Substitutions in a minibinder against a phosphohistidine phosphatase

Target, a phosphohistidine phosphatase from Gemmatimonadetes: MNLYLVRHGQAKSETLDPERPLTDVGVQTATRVARFLGKGEHVSVAEIRHSTKLRARQTAEIFSAEAGLRAPLLEMSGLEPMADVVANAAELSHVSHDLMIVGHLPHLSRLASLLVTGNADFDAFSFRECSVLHLRREEDGAREVWRVVWLLYPGLIGRL

Starting binder, 70 residues: MLEDFLSALRTNLRQARTPEEVEHIAAEALDDYLEESGVPPEEKEAVKSIFGAEAMKALKRVAREEARRR

This is the structural model for those sequences.
Amino acid sequence: MNLYLVRHGQAKSETLDPERPLTDVGVQTATRVARFLGKGEHVSVAEIRHSTKLRARQTAEIFSAEAGLRAPLLEMSGLEPMADVVANAAELSHVSHDLMIVGHLPHLSRLASLLVTGNADFDAFSFRECSVLHLRREEDGAREVWRVVWLLYPGLIGRL
Amino acid sequence: MLEDFLSALRTNLRQARTPEEVEHIAAEALDDYLEESGVPPEEKEAVKSIFGAEAMKALKRVAREEARRR
């Protein structure tokens, strides 16, 4: 099972717009990352989940369209910045299809740390806006293991 | 709640290379925290000061790195 954890793109400040939509830079960066994944990585998912925040929904929409994912988008509670990582990790153990989640810090970094190391407070995962972390859940007998396949920072793509 | 946001902020600030990046990272983290925490208006300045202190540490680091490049 492949899991793609995505941090939403750059968003406007609350002062500028209380809905905090993506900035033009946020849209451009999300588009570049999504196109990169659609061309070379052949990312395929059965479902795209995103938080209730406008910036997460807009990012999910861009990834779906520009990476050619053709997966249904599902808005979910429980993906907010302070969402319960233990509950979410437990639920992910029952997901058998490939999945993309668009969310926020600190939730994404804590969730990744919990899945990979068993410790949500392990400080090893840094997400910039539009970063994508690819984890794979593997079965080793009765043991479940989450492995890092890659972590993609948008700055790497923008320099090509 | 606050400490989790500060931990994520510090991690991202370590990778910032320009004052503009520092300011963006800190402002985004502050906006997210204020939105999630619902702190009352009278506490917002104290929260801004906490996030600003982290940004100032990163700004000092970036300034030292620029001085070494000259």

The site had a basic patch formed by target Arg20, Lys53 and Arg55, which faced acidic residues on binder helix 2. Binder helix 1 ran from a nonpolar surface at target Pro81, Met82 and Pro106 to a loop spanning target Asp121 to Glu129. All structures and changes in binding were computed predictions, and none was checked by experiment. Each mutant was made from, and compared with, the best design up to that point, called the parent sequence.

Mutant 1. Glutamate in place of Asp31, on binder helix 2, ranked better. The aspartate had only grazed target Ser13, Glu14 and Arg20. The glutamate packed against Ser13 and hydrogen-bonded to the backbone of target Glu14. Its extra reach probably outweighed both the nearby like charge and the loss of packing between binder Glu35 and target Lys53. This mutant became the parent sequence.

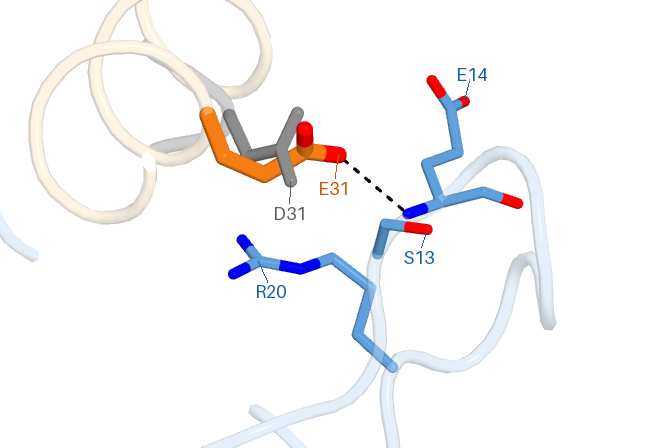
Glutamate in place of binder Asp31, with the old side chain gray, the new one orange, and target Ser13, Glu14 and Arg20 blue. Only one of the repeated predictions is pictured each time, with dashes for its possible hydrogen bonds; the discussion ignores those that don't recur across predictions.

Mutant 2. With aspartate in place of Ala8, on helix 1, the modelled interaction got weaker. The aspartate kept alanine's contact with target Pro106, added packing on Leu105 and hydrogen-bonded to Ser109, while binder Asp4 lost its packing on Pro106. These contacts did not clearly explain the decline, and the substitution was set aside.

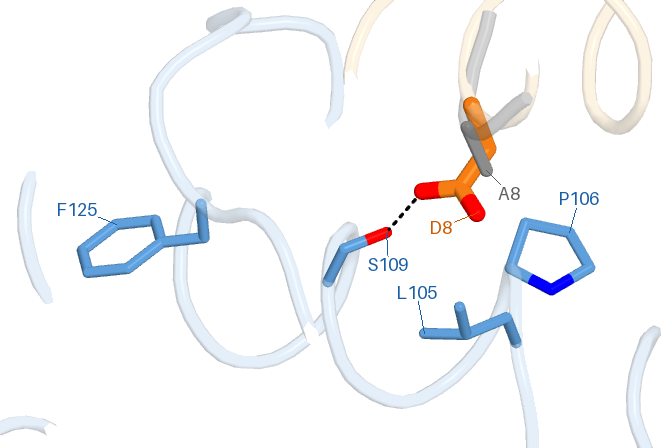
Aspartate in place of binder Ala8, with target Leu105, Pro106, Ser109 and Phe125.

Mutant 3. Tryptophan in place of Glu35, on helix 2, was far inferior by the score. The glutamate had formed salt bridges with target Arg20, Lys53 and Arg55. The indole lay against target Lys53, Glu80, Pro81 and His104, and binder Asp4 lost its hold on target Pro106 and Arg110. Packing was apparently a poor exchange for a negative charge at this basic patch, so Glu35 stayed.

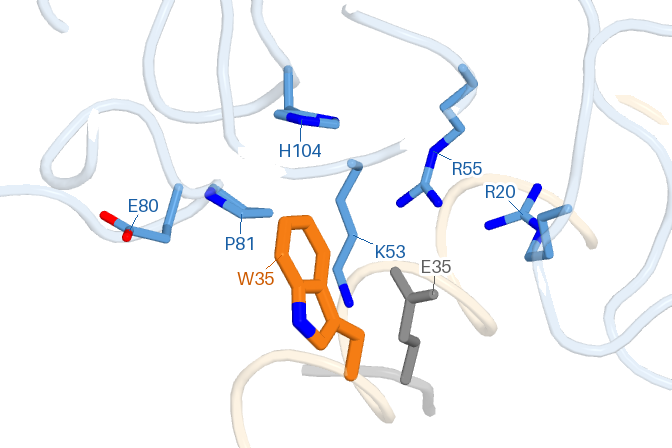
Tryptophan in place of binder Glu35, with target Arg20, Lys53, Arg55, Glu80, Pro81 and His104.

Mutant 4. Valine in place of Thr11, phenylalanine in place of Asn12 and alanine in place of Glu31 together ranked far worse. Valine lacked the hydroxyl that had bonded to target Asp123. Phenylalanine traded hydrogen bonds to target Ser126 and the Phe127 backbone for packing on Leu105, and alanine touched target Arg20 but gave up Ser13 and Glu14. Binder Asp32 gained contact with target Pro81, while binder Asp4 again lost Pro106 and Arg110. No single substitution could be blamed, and none was kept.

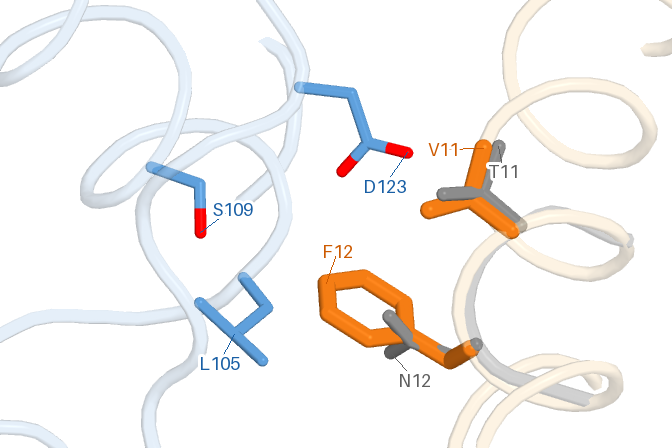
Phenylalanine in place of binder Asn12 and valine in place of Thr11, with the old binder laid onto the new pose beside target Leu105, Ser109 and Asp123.

Mutant 5. Arginine in place of Ser7, leucine in place of Asn12, threonine in place of Glu28 and leucine in place of Val39 made the modelled interaction stronger. Where serine had no lasting contact, arginine formed a salt bridge with target Asp121. Binder Leu12 replaced asparagine's hydrogen bonds with packing against target Leu105, Ser126, Phe127 and Arg128. Threonine removed a negative charge beside target Glu129, and loop position 39 remained outside the interface. Binder Glu21 also gained a salt bridge to target Arg128. Better charge matching and packing may both have helped, though their shares could not be separated. The whole set entered the parent sequence.

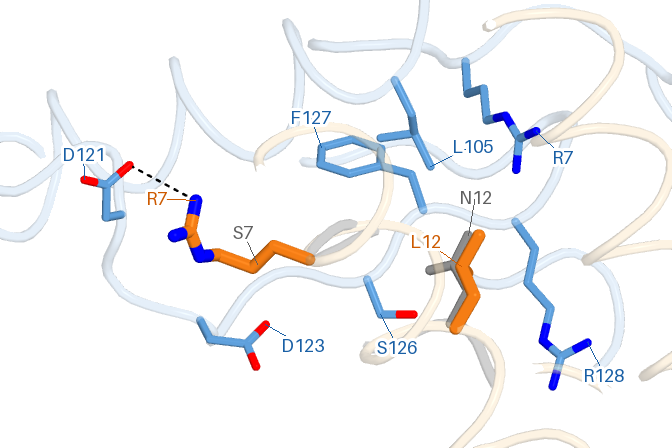
Leucine in place of binder Asn12 and arginine in place of Ser7, with target Arg7, Leu105, Asp121, Asp123 and Ser126 to Arg128.

Mutant 6. Tyrosine in place of Phe5, serine in place of Leu12, histidine in place of Gln15 and arginine in place of Glu36 ranked far worse. No reliable complex was predicted, leaving only the old contacts to reason from. Binder Phe5 had rested on target Pro81, Met82 and Pro106, and binder Gln15 had bonded to target Ser126 and Arg128. Serine probably could not supply leucine's packing, and arginine reversed a charge that had paired with target Lys53. The mutant was dropped.

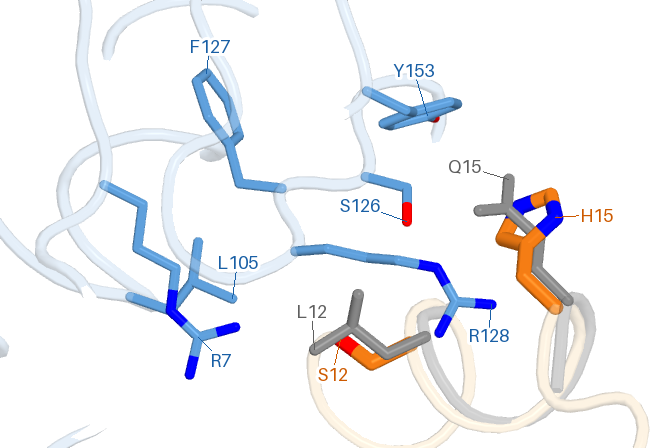
Serine in place of binder Leu12 and histidine in place of Gln15, laid onto the parent's pose with target Leu105, Ser126 to Arg128 and Tyr153.

Mutant 7. Aspartate in place of Glu35 was inferior by the score. The shorter acid kept the salt bridges to target Arg20 and Arg55, but lost Lys53 and sat near the like charge of target Glu14. This suggested that length mattered here as well as charge. Glutamate was retained.

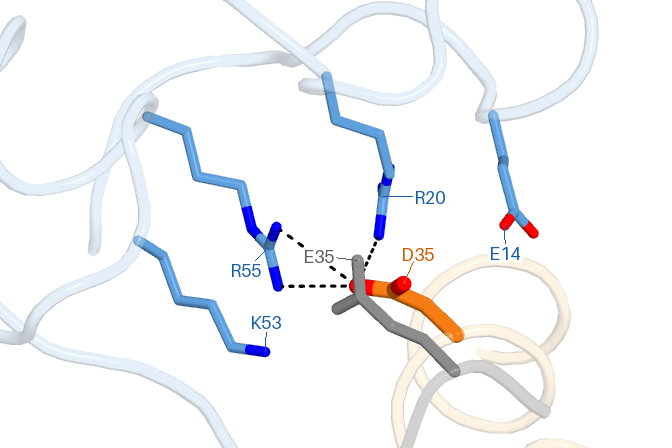
Aspartate in place of binder Glu35, with target Glu14, Arg20, Lys53 and Arg55.

Mutant 8. With glutamate in place of Arg14, lysine in place of Glu31, glutamate in place of Asp32 and aspartate in place of Glu35, the modelled interaction got much weaker. The binder's position became uncertain. In the parent sequence, binder Arg14 had paired with target Asp123, and all the replaced acids had paired with target Arg20. The charge reversals at 14 and 31 plausibly turned attraction into repulsion. Nothing was carried forward.

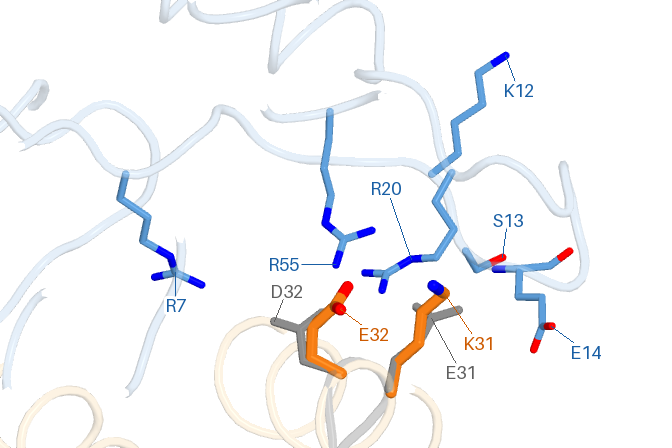
Lysine in place of binder Glu31 and glutamate in place of Asp32, laid onto the parent's pose with target Lys12, Ser13, Glu14, Arg20 and Arg55.

Mutant 9. Phenylalanine in place of Met1, tyrosine in place of Asp4, valine in place of Phe5 and tyrosine in place of Gln15 ranked far worse and were discarded. No dependable pose emerged. Binder Met1 and Phe5 had covered target Met82, and binder Asp4 had paired with target Arg110. Losing that charge and shrinking the side chain at 5 may have loosened the start of helix 1, while the effect at 15 was unclear.

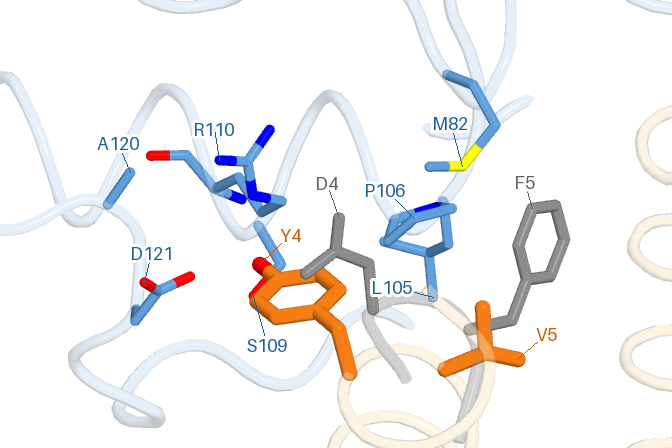
Tyrosine in place of binder Asp4 and valine in place of Phe5, with target Met82, Leu105, Pro106, Arg110 and Asp121.

Mutant 10. Alanine in place of Glu36, on helix 2, ranked about the same. The glutamate's salt bridge to target Lys53 and packing on Pro81 both disappeared, and alanine made no lasting contact. Those interactions therefore seemed to contribute little. The parent sequence was unchanged.

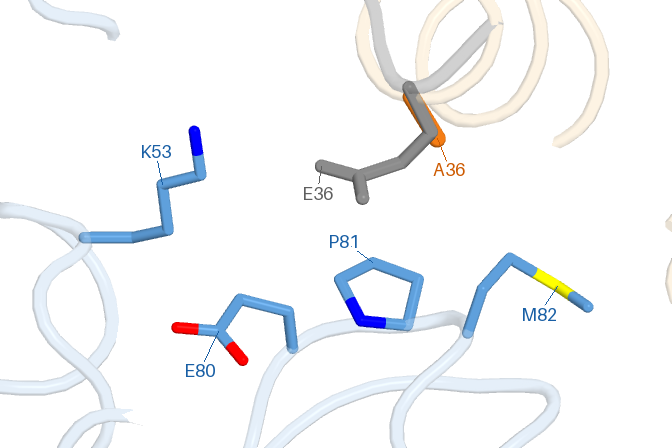
Alanine in place of binder Glu36, with target Lys53, Glu80, Pro81 and Met82.

Mutant 11. Isoleucine in place of Phe5, methionine in place of Leu12, alanine in place of Glu21 and lysine in place of Glu35 were far inferior by the score. The binder could not be placed with confidence. Both helix 1 substitutions reshaped nonpolar contacts, and alanine removed the acid paired with target Arg128. Lysine, facing the basic patch, was a likely but unproven culprit. None was adopted.

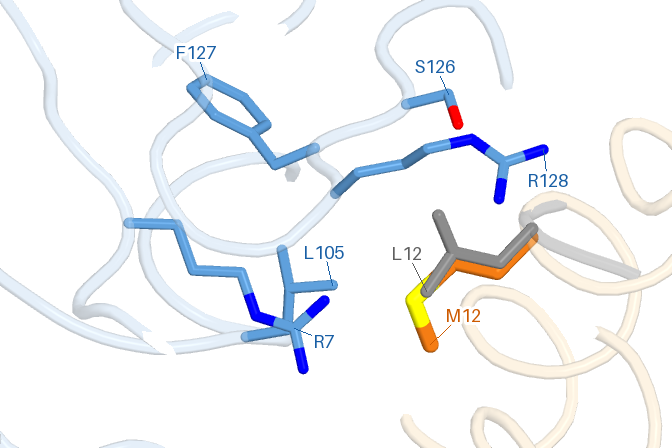
Methionine in place of binder Leu12, laid onto the parent's pose with target Arg7, Leu105 and Ser126 to Arg128.

Mutant 12. The combination of tyrosine in place of Phe5, aspartate in place of Ala8, phenylalanine in place of Glu35 and lysine in place of Glu36 ranked far worse. It gave no trustworthy pose and was dropped. Both acids that had paired with target Lys53 were gone, one replaced by a positive charge, which probably spoiled the match to the basic patch. The role of the more polar side chains near target Pro106 was unresolved.

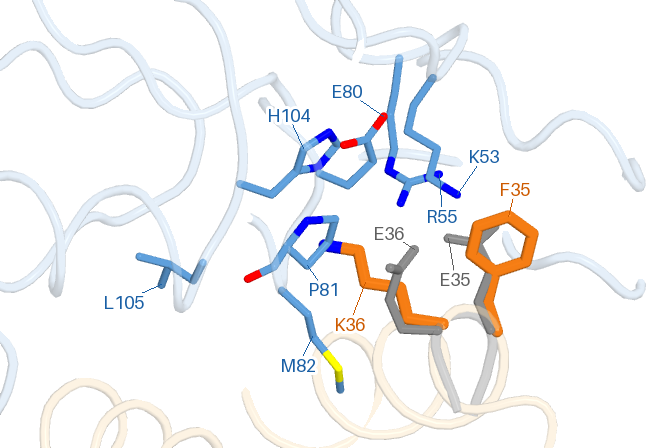
Phenylalanine in place of binder Glu35 and lysine in place of Glu36, laid onto the parent's pose with target Lys53, Arg55, Pro81 and His104.

Mutant 13. Tryptophan in place of Met1, serine in place of both Glu31 and Glu35, and glutamine in place of Glu36 left the modelled interaction much weaker. The arrangement of the complex was again uncertain. Tryptophan added bulk where methionine had met target Met82, and the neutral replacements could not form salt bridges with the basic patch. Since Glu36 had seemed dispensable, the losses at 31 and 35 were the likelier causes. The parent sequence stood.

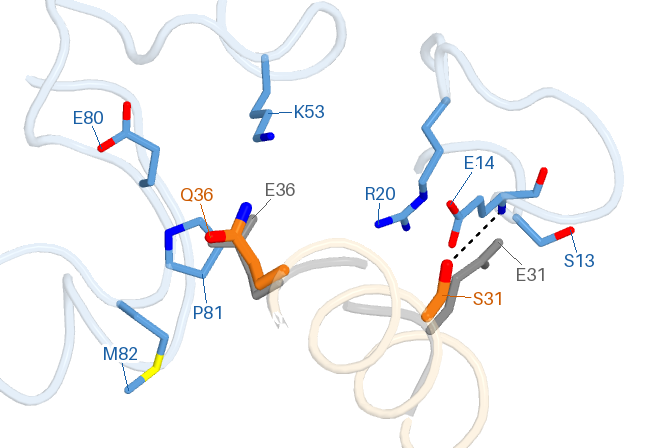
Serine in place of binder Glu31 and glutamine in place of Glu36, with target Ser13, Glu14, Arg20, Lys53 and Pro81.

Mutant 14. Glutamate in place of Asp4, leucine in place of Glu31 and tyrosine in place of Glu35 ranked far worse. No convincing pose was found, and the mutant was discarded. Position 4 kept the charge that had paired with target Arg110, but helix 2 lost acids that had engaged target Arg20. Uncharged bulk again appeared unsuited to that patch.

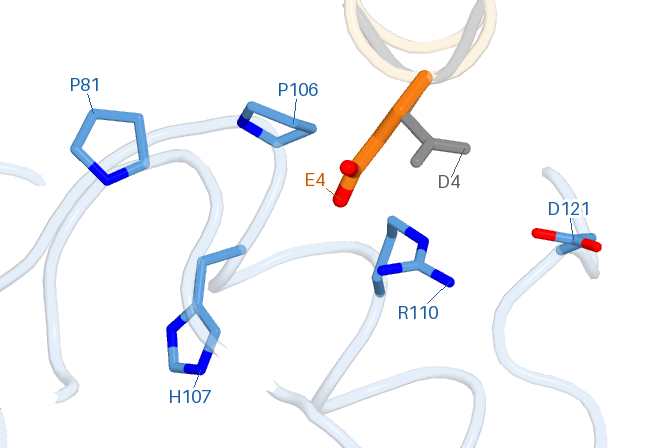
Glutamate in place of binder Asp4, laid onto the parent's pose with target Pro106, His107, Arg110 and Asp121.

Mutant 15. By the score, glutamate in place of both Asp4 and Arg7, with arginine in place of Glu35, was far inferior. The pose was unreliable. In the parent's geometry, binder Glu7 would have faced target Asp121 and binder Arg35 the basic patch, suggesting repulsion on both helices. The longer acid at 4 could not be judged separately, and nothing was kept.

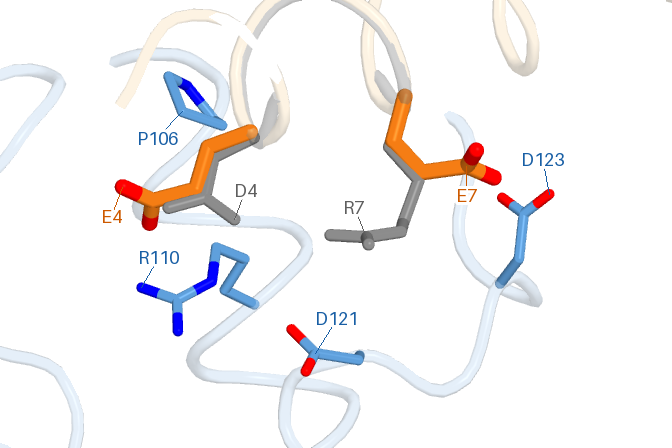
Glutamate in place of binder Asp4 and Arg7, laid onto the parent's pose with target Pro106, Arg110, Asp121 and Asp123.

Mutant 16. Aspartate in place of Ala8, methionine in place of Gln15 and alanine in place of Val47 ranked better. As in mutant 2, binder Asp8 packed on target Leu105 and Pro106 and bonded to Ser109. Methionine gave up the hydrogen bond to target Ser126, kept the backbone bond to Arg128 and added packing on Tyr153. Position 47, on helix 3, lay outside the interface, and binder Leu12 lost contact with target Leu105. Because Asp8 alone had ranked worse in an earlier parent, the gain may have come from methionine or from the changed context. This mutant became the parent sequence.

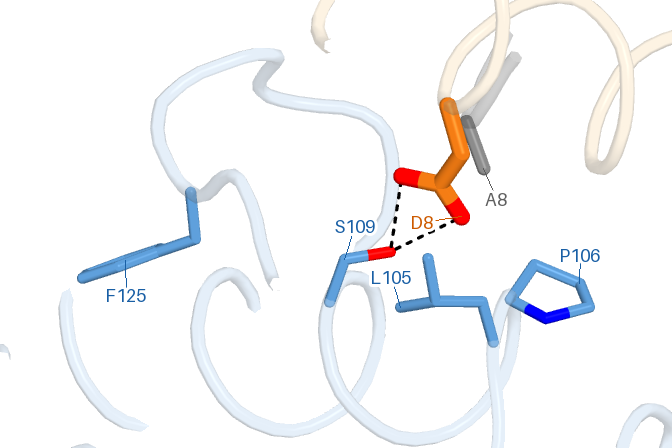
Aspartate in place of binder Ala8, with target Leu105, Pro106, Ser109 and Phe125.

Mutant 17. Arginine in place of Lys44, on helix 3, left the modelled interaction essentially unchanged. Neither side chain made persistent contact with the target, and the charge was conserved. Lysine was retained.

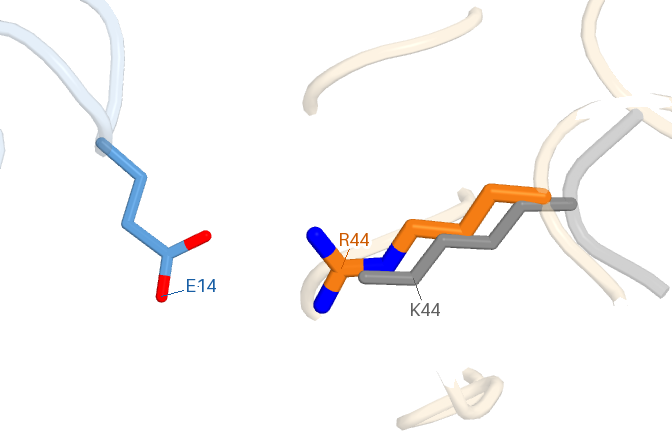
Arginine in place of binder Lys44, with target Glu14.

Mutant 18. Threonine in place of Asp4, tyrosine in place of Phe5, isoleucine in place of Leu12 and glutamine in place of Glu31 ranked far worse. Threonine lost target Pro106 and Arg110. Tyrosine left target Met82 and only brushed Leu105 and Pro106, while isoleucine scarcely reached target Arg128. Glutamine kept target Ser13 but lost the Glu14 backbone bond and the Arg20 salt bridge, and binder Asp8 slipped off target Leu105. The losses were spread over both helices, and the mutant was not kept.

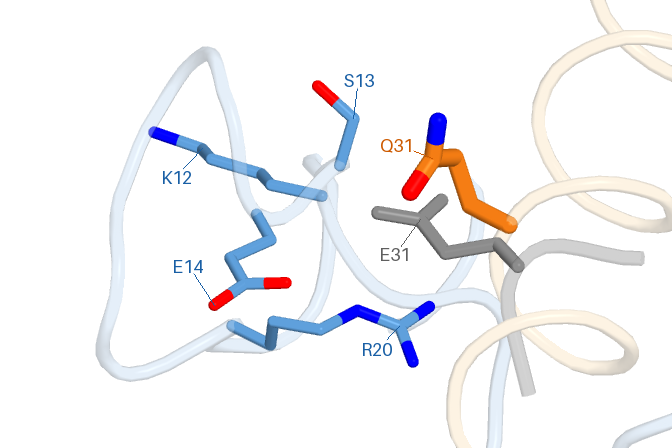
Glutamine in place of binder Glu31, with target Lys12, Ser13, Glu14 and Arg20.

The best design overall was mutant 16, which ranked far better than the start and had a confidently predicted interface. It carried Arg7, Asp8, Leu12, Met15, Thr28, Glu31, Leu39 and Ala47.

Final binder: MLEDFLRDLRTLLRMARTPEEVEHIAATALEDYLEESGLPPEEKEAAKSIFGAEAMKALKRVAREEARRR

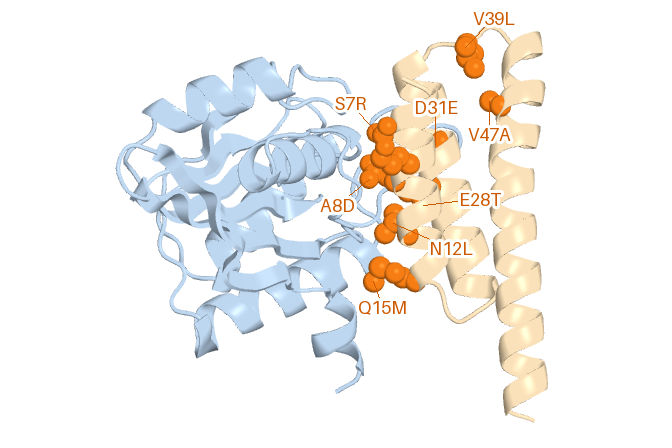
The final complex, with the target pale blue, the binder pale orange and the side chains that differ from the start as orange spheres.

The predictions favored an acidic face on binder helix 2 against target Arg20 and Arg55. The clearest evidence was at binder positions 31 and 35, where glutamate outranked aspartate in single substitutions. Binder Asp32 joined this network, whereas Glu36 was dispensable. Binder Glu21 and His24 engaged target Arg128 and Glu129.

On helix 1, the favored pattern paired binder Asp4 with target Arg110, and binder Arg7, Thr11 and Arg14 with the acidic target residues Asp121 and Asp123. Nonpolar side chains supplied packing: binder Met1 and Phe5 on the target's Met82 and Pro106 surface, Leu12 on target Arg128 and Met15 on target Tyr153. These preferences rested on contacts and combined substitutions, so they were less certain, and the evidence for binder Asp8 was mixed. The predictions argued against shortening, neutralizing or reversing the acids at 31 and 35, against reversing the positive charges facing the target's acidic loop, and against trading salt bridges at the basic patch for aromatic bulk.